# Reading a minibinder's interface with a DUF4325 domain

Target, a DUF4325 domain-containing protein from Methanosarcinaceae: MIDTVKIRVADSVGSGFCVASGDGQRIHEAIVGAFHINKKVKLSFSEVTDLTAAFLNAAIGQLYGKFSENFIREYLSVEDLSKEDLILFKKVVDRAKGYFKNPEPYRLAVQDVIGENDE

Starting design, a helical minibinder of 94 residues: ERHRRFRELSKEEKDLVNAKNDAFAIVGMAAQQGLDPEEGLDIIAPALQKLSDDVLEVTFEIVESNEEILSLILSHPALRDLFERVERRRARRQ

Structure prediction before any mutation:
């Protein structure tokens, strides 16, 4: 039986504005810490009012460079995301998976992300 | 009320901020893996130069709290110049 740590993202950040990359980095460190002592993590986005790709890349996206997809699927779960925030979450996760699967040439990934909004 | 300016942006403006900050995240991840960050920053800089001042300011506000990303911004002349423009704009509002 593996223990689960629940992290309320808004409580850890100190507000519903889960926007800044630095705040995402602190959540990342908490997740990594739990994984290293063999605990599962449940992230609750209850009371989160604003969410950005920068926050999610720092908090979640970086995990795919440190842990396998199978490990993350088993050890990390998320809840209480709005429909719009779930779309953003999936976009960030899918891009991180793709990047760490084939990190070179990463400049194409940068171009692709920027080019999506230039049109 | 940190990041109130992000909340005040239109959906289209938020999409621009998110795309540019995704690009910074990719460069940050590449740098952590030992790849040259300048290649990605060279792509980001002209894209940021096209942004309105309000969107540019929010773009930096969101990522500058991450010390690793801020270091990348300051290491690149064009991005550093844009960041300094934002800093001057902020100082005038004080």

The binder's helix 2 runs across the middle of the site, from the target's A53 and N57 to its aromatic Y99, F100 and Y106. Helix 3 lies against the target helix bearing Y106, V110 and I114. On the other side, the binder's N-terminal region, helix 4 and the following loop meet the target stretch from F17 to D23.

All structures and changes in binding described here come from computation, and no experiment has checked them. Each mutant is built on the best design so far and compared with it, and its mutations are carried forward only if it comes out ahead.

## The central helix and its flanks

The first mutant combines R to N at position 2, in the N-terminal loop, with D to N at position 22, in helix 2. It comes out far behind in the prediction. Originally, the binder's R2 forms a salt bridge with the target's D23, while its D22 hydrogen-bonds to the target's N57 and rests against V113. Both mutations remove a charge, but the mutant has no reliable placement on the target, so neither can be singled out.

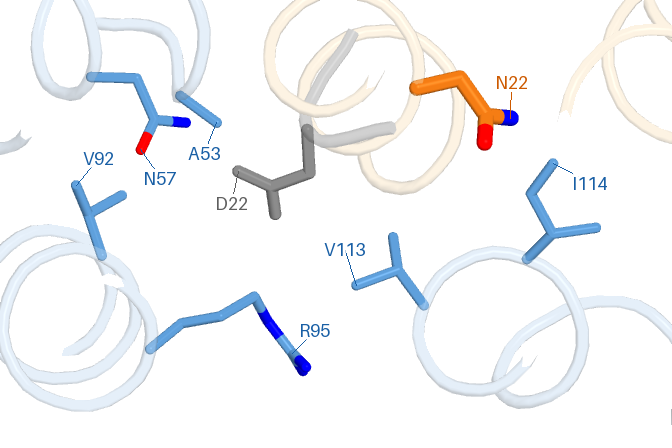
D to N at position 22, overlaid on the earlier design's pose near the target's N57, R95 and V113, with the old side chain gray, the new one orange and target residues blue. Dashes in these pictures mark polar contacts in a single prediction; a bond that most other predictions lack is treated as absent in the text.

Next come M to W at position 29, in helix 2, and S to D at position 65, in the loop after helix 4. The modelled interface improves greatly. Methionine touches the target's Y99 and F100; tryptophan keeps both and also reaches N57, G61, Q62 and A96. Like the serine it replaces, the binder's D65 hydrogen-bonds to the backbone of the target's G22, though it brings a negative charge near the target's D23. The broad ring is a plausible source of the gain, but the mutations arrive together and share the credit. Both are carried forward.

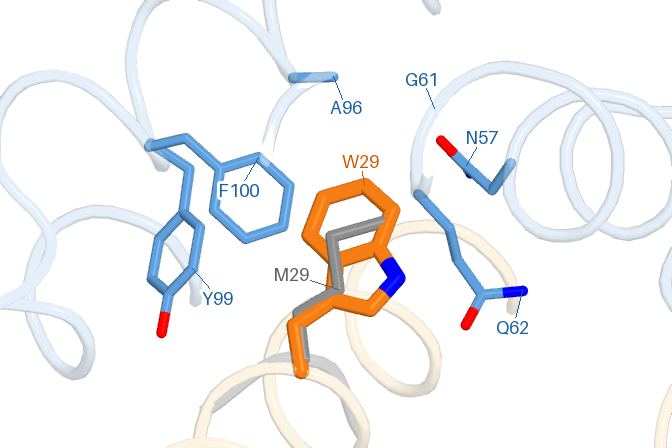
M to W at position 29, with the target's N57, G61, Q62, A96, Y99 and F100.

Pairing G to I at position 40, in helix 3, with I to R at position 69, in helix 5, makes the modelled interface deteriorate sharply. Glycine makes a backbone hydrogen bond with the target's Y106. Isoleucine instead presses against Y106, R107 and V110, while the binder's P37 loses its bond to Y106 and its I43 leaves V110. Position 69 goes from grazing the target's S21 to no lasting contact. Bulk at 40 may wedge the helices apart, though the arginine could contribute.

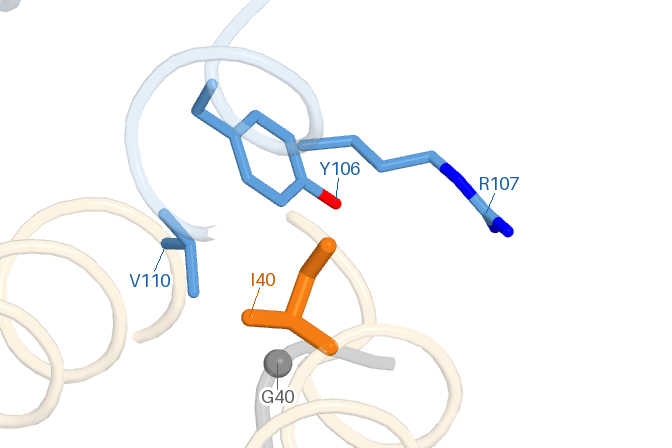
G to I at position 40, beside the target's Y106, R107 and V110.

## Helix 2 and its neighbors

With D to L at position 15, in helix 2, the design falls behind in the prediction. Aspartate only brushes the target's N117. Leucine settles against it, while the binder's A19 loses that contact. A hydrophobic side chain probably gains little from this polar partner.

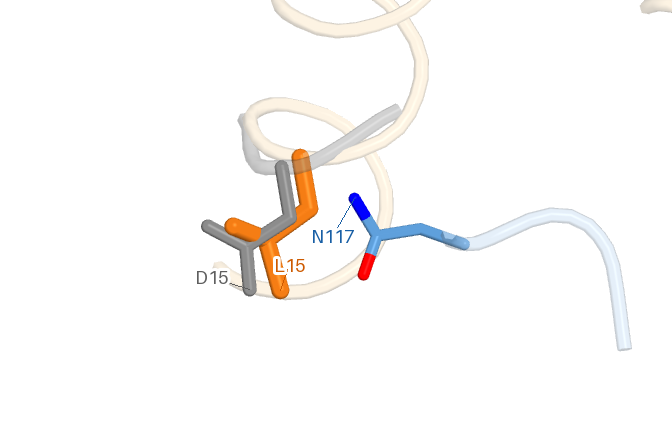
D to L at position 15, next to the target's N117.

R to W at position 2 together with A to V at position 30, in helix 2, also comes out behind in the prediction. Tryptophan trades the salt bridge with the target's D23 for packing on F17, V19 and A20. Valine still touches the target's Y99 and Y106 but lacks alanine's backbone hydrogen bond to Y99, and the binder's N18 lets go of the target's A53. The added hydrophobic contact does not seem to repay the lost polar bonds.

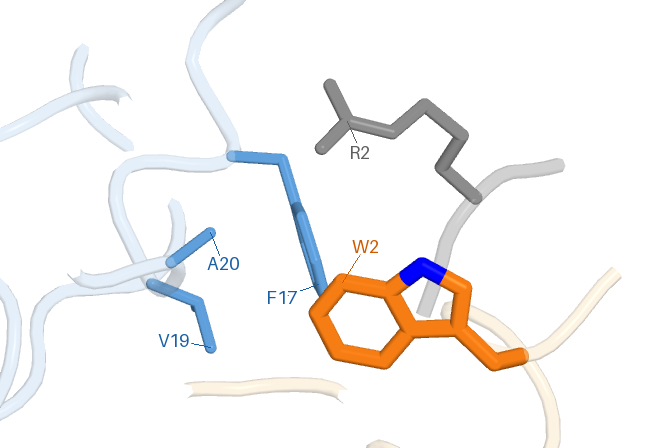
R to W at position 2, near the target's F17, V19 and A20, with the old binder overlaid on the new pose.

The modelled interface deteriorates with I to Y at position 26, in the middle of helix 2. Isoleucine nestles among the target's Y99, Y106, A109 and V110. Tyrosine gives up Y106, reaches V113 and adds a backbone hydrogen bond with Y99. This hydrophobic hollow may suit a compact branched side chain better than a long, flat ring.

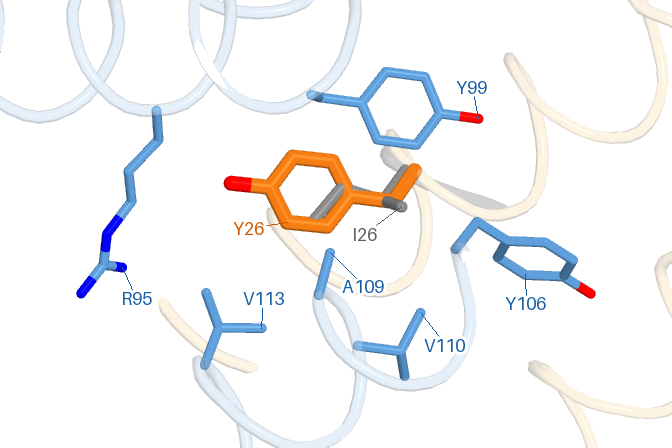
I to Y at position 26, among the target's Y99, Y106, A109, V110 and V113.

W to P at position 29 leaves the design far behind in the prediction. Of the surface that tryptophan covers, proline touches only the target's F100. The binder's Q33 and P37 also lose hydrogen bonds to the target's Y99 and Y106, respectively. Proline is small and lacks the backbone NH that a helix needs, so lost packing and a distorted helix are both likely causes.

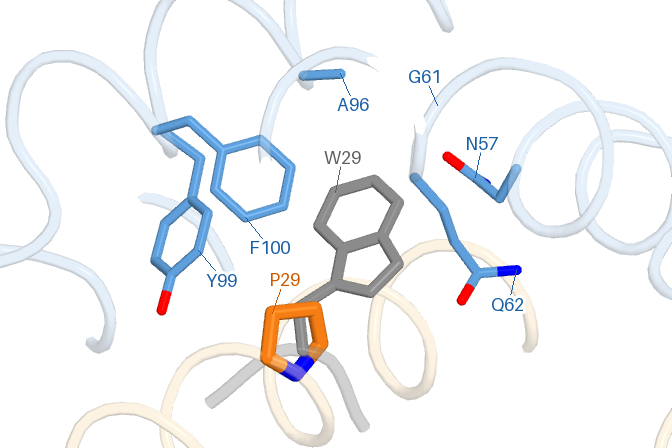
W to P at position 29, facing the target's N57, G61, Q62, A96, Y99 and F100.

Another mutant joins D to T at position 22 with I to L at position 43, in helix 3. Its modelled interface deteriorates severely. In the best design so far, the binder's D22 hydrogen-bonds to the target's N57, forms a salt bridge with R95 and touches V113; threonine here retains only V113. Isoleucine at 43 lies against the target's R107, V110 and Q111, whereas leucine finds no steady partner. With contacts lost at both positions, this mutant alone cannot divide the blame.

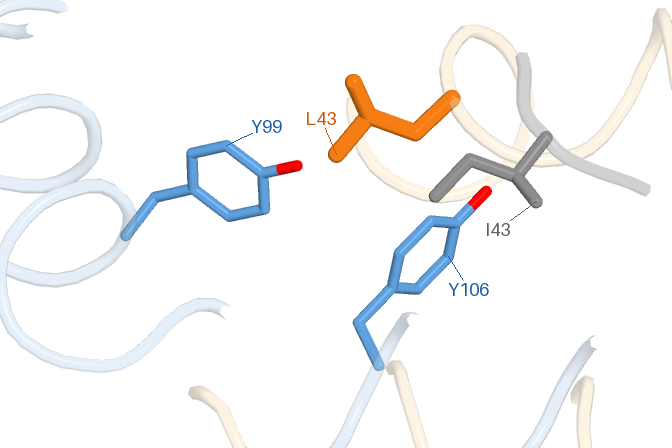
I to L at position 43, with the target's Y99 and Y106 and the old binder overlaid on the new pose.

## The N-terminal region and the loops

R to L at position 7, in helix 1, and A to M at position 19, in helix 2, together come out behind in the prediction. Leucine preserves arginine's packing on the target's F17 and D50, but cannot make its hydrogen bond to T49 or its salt bridge with D50. Position 19 shifts from the target's N117 to I114. Losing the charged partner of D50 is a reasonable explanation, although the methionine is not tested separately.

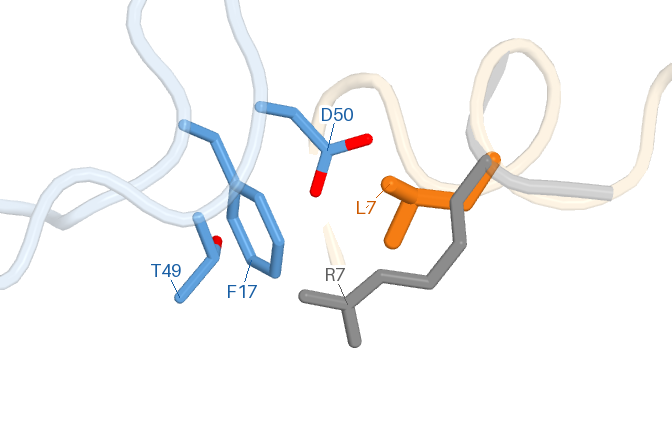
R to L at position 7, with the target's F17, T49 and D50.

After E to V at position 1, the binder's very tip, the modelled interface deteriorates. Glutamate scarcely reaches the target's F17, whereas valine packs against it. Elsewhere, the binder's I62 loses the target's V19 and other contacts appear. These shifts offer no clear reason for the result.

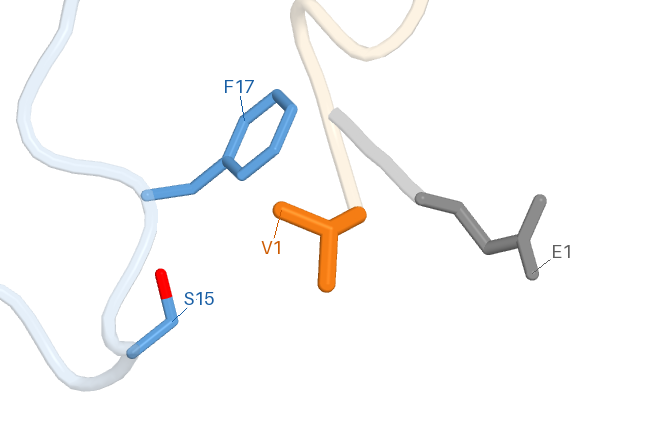
E to V at position 1, near the target's S15 and F17.

D to E at position 65 puts the mutant far behind in the prediction. Aspartate hydrogen-bonds to the backbone of the target's G22, but glutamate merely skims A20, and the binder's neighboring N66 loses its bond to the target's S21. The charge is unchanged, which points to length: serine and aspartate are both short, and both make the bond.

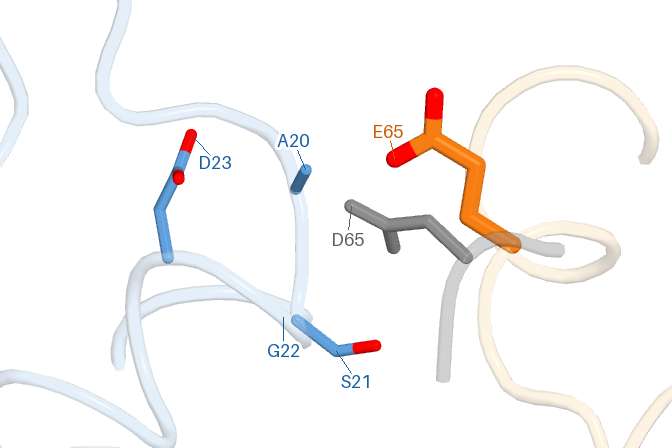
D to E at position 65, beside the target's A20, S21, G22 and D23.

For D to W at position 36, in the loop before helix 3, the prediction is a steep deterioration. The aspartate residue makes a backbone hydrogen bond with the target's Y106; with tryptophan, the binder's placement becomes uncertain. Aspartate often caps the start of a helix, so the mutation may disturb the binder's own shape.

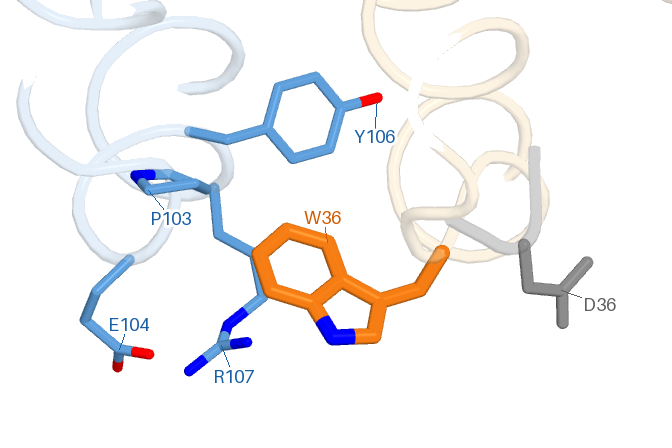
D to W at position 36, near the target's P103, E104, Y106 and R107.

## Around the target's N57 and aromatic patch

A mutant carrying H to Y at position 3, in the N-terminal loop, and W to M at position 29 comes out far behind in the prediction. Tyrosine touches the target's V19 and A20 just as histidine does. Methionine holds the target's Q62 and F100 but gives up N57, G61, A96 and Y99. This supports a role for tryptophan's breadth, without ruling out a cost at position 3.

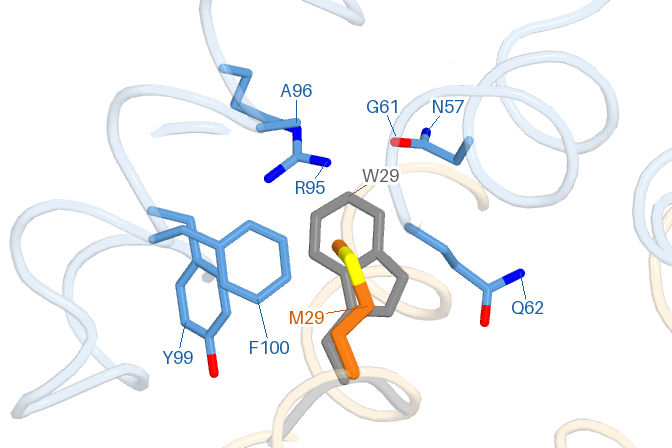
W to M at position 29, with the target's N57, G61, Q62, A96, Y99 and F100.

When W to F at position 29 accompanies V to I at position 58, in helix 4, the modelled interface deteriorates. Phenylalanine meets the same target residues as tryptophan, and neither side chain at 58 has a lasting target contact. The binder's I26 slips from the target's Y106 toward V113. The smaller ring may fill the space less fully, or position 58 may act through the binder's fold.

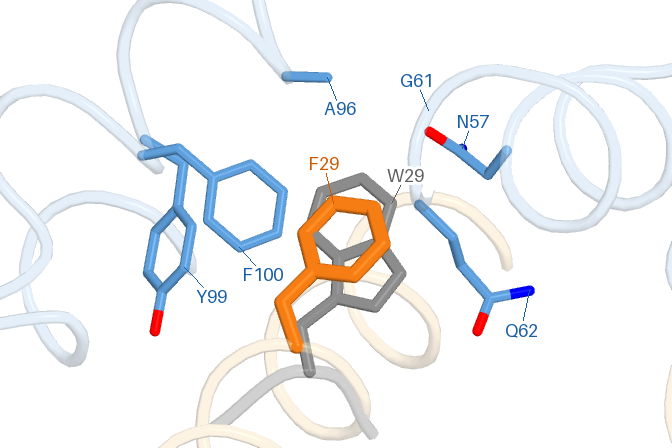
W to F at position 29, among the target's N57, G61, Q62, A96, Y99 and F100.

On its own, D to T at position 22 comes out ahead in the prediction and is carried forward. Threonine keeps the hydrogen bond to the target's N57 and the packing on V113, while giving up the salt bridge with R95. Its hydroxyl and methyl groups may suit this mixed surface without the cost of burying a charge. The result also implicates I to L at position 43, alone or in combination, in the earlier paired mutant's decline.

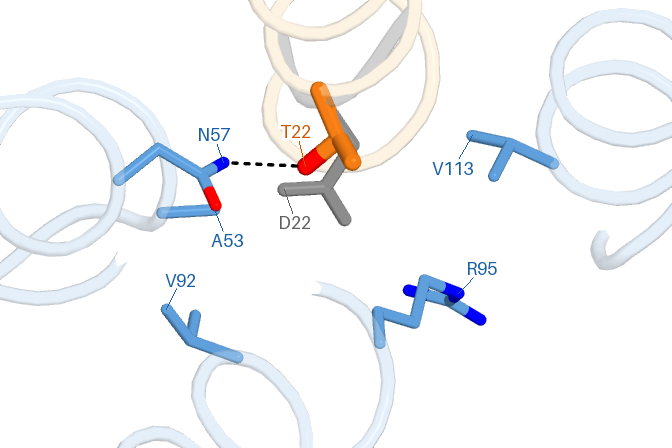
D to T at position 22, with the target's A53, N57, V92, R95 and V113.

V to L at position 27, in helix 2, causes a large deterioration of the modelled interface. Valine lightly touches the target's Y106 and V110, and leucine packs against both. However, the binder's T22 and Q33 lose their hydrogen bonds to the target's N57 and Y99, and its W29 leaves the target's Q62. The longer side chain probably props helix 2 away from its other partners.

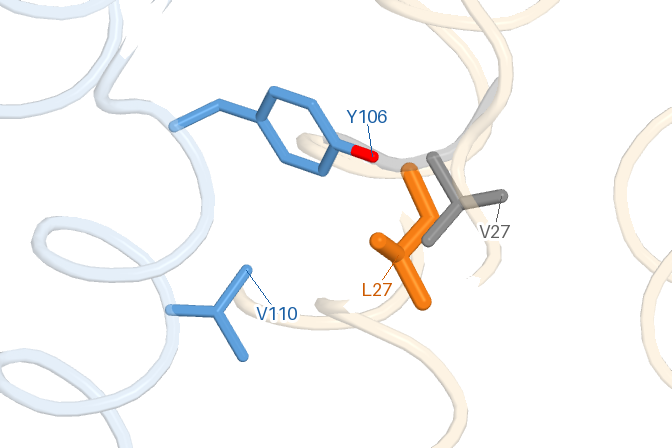
V to L at position 27, against the target's Y106 and V110.

## The edges of the site

Combining A to R at position 47, in helix 3, with I to L at position 62, in helix 4, drops the design far behind in the prediction. The binder's A47 sits against the target's I114, while its I62 packs on the target's V19 and shares a backbone hydrogen bond with S21. The mutant has no dependable docking arrangement. A long charged residue may fit poorly beside I114, but either mutation could be responsible.

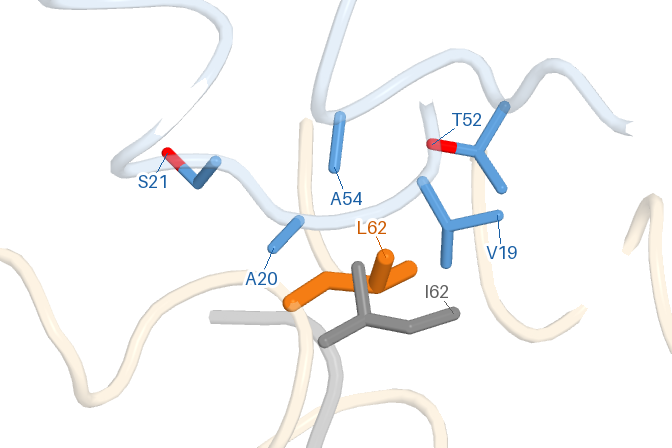
I to L at position 62, overlaid on the earlier design's pose near the target's V19, A20 and S21.

The modelled interface deteriorates greatly under D to E at position 65 plus N to V at position 66. The original loop residues hydrogen-bond to the target's G22 and S21, respectively, and neither replacement stays in contact. Glutamate alone is already costly in the prediction, so valine's share is unknown, though its side chain cannot form hydrogen bonds.

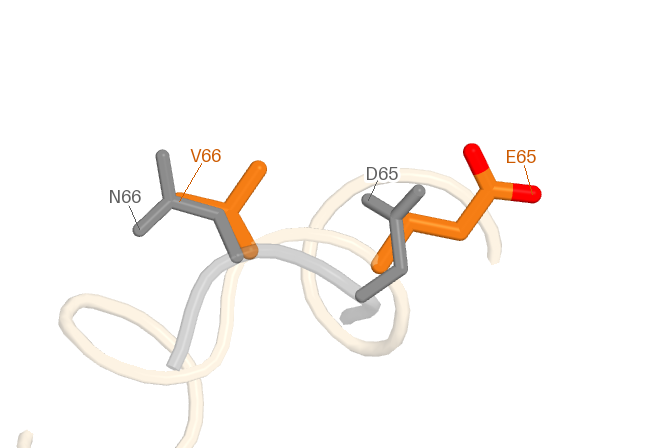
D to E at position 65 and N to V at position 66, with the old binder overlaid on the new pose and no target residue near enough to draw.

With L to M at position 16, in helix 2, the mutant comes out far behind in the prediction. Leucine has only a glancing contact with the target's N117, yet with methionine no convincing placement emerges. So slight a contact does not explain so large an effect.

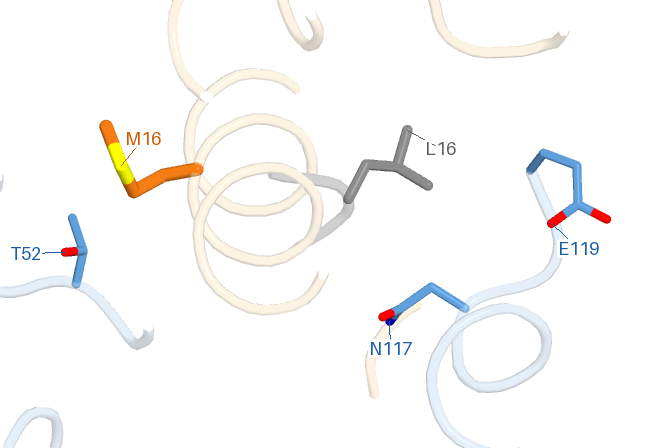
L to M at position 16, overlaid on the earlier design's pose near the target's T52, N117 and E119.

## The interface as a whole

The best design overall carries D to T at position 22, M to W at position 29 and S to D at position 65. It comes out far ahead of the start in the prediction, and its interface is modelled with confidence.

Final design: ERHRRFRELSKEEKDLVNAKNTAFAIVGWAAQQGLDPEEGLDIIAPALQKLSDDVLEVTFEIVEDNEEILSLILSHPALRDLFERVERRRARRQ

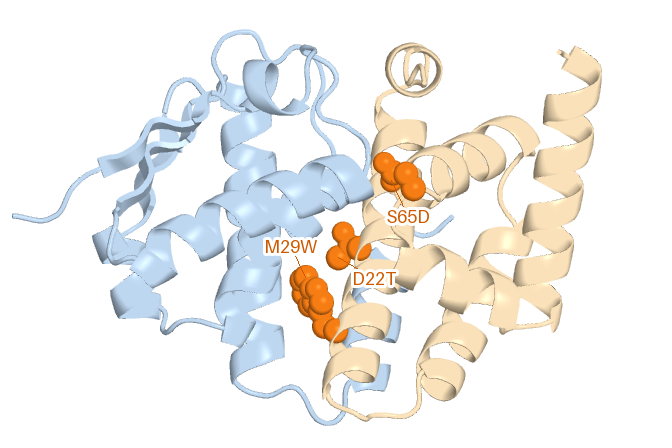
The whole final complex, with the target pale blue, the binder pale orange and the side chains that differ from the start as orange spheres.

The predictions favor a binder anchored by helix 2. They prefer tryptophan at position 29, spanning the target surface from N57 to F100, and compact, hydrophobic isoleucine at 26. At 22 they favor threonine, which bonds to the target's N57 while touching V113, with valine retained at 27 and leucine at 16.

Around that center, they favor aspartate at binder position 36 and a short hydrogen-bonding residue at 65 for the target's G22 backbone. Evidence from paired mutations, which is less certain, supports small residues at 30, 40 and 47, isoleucine at 43 and 62, and polar partners at 7 and 66 for the target's D50 and S21.

The predictions argue against proline in the central helix, extra bulk where the helices already meet closely, and hydrophobic replacements for charged residues at the rim. A new contact appears worthwhile on this target only when the surrounding packing and hydrogen bonds largely survive it.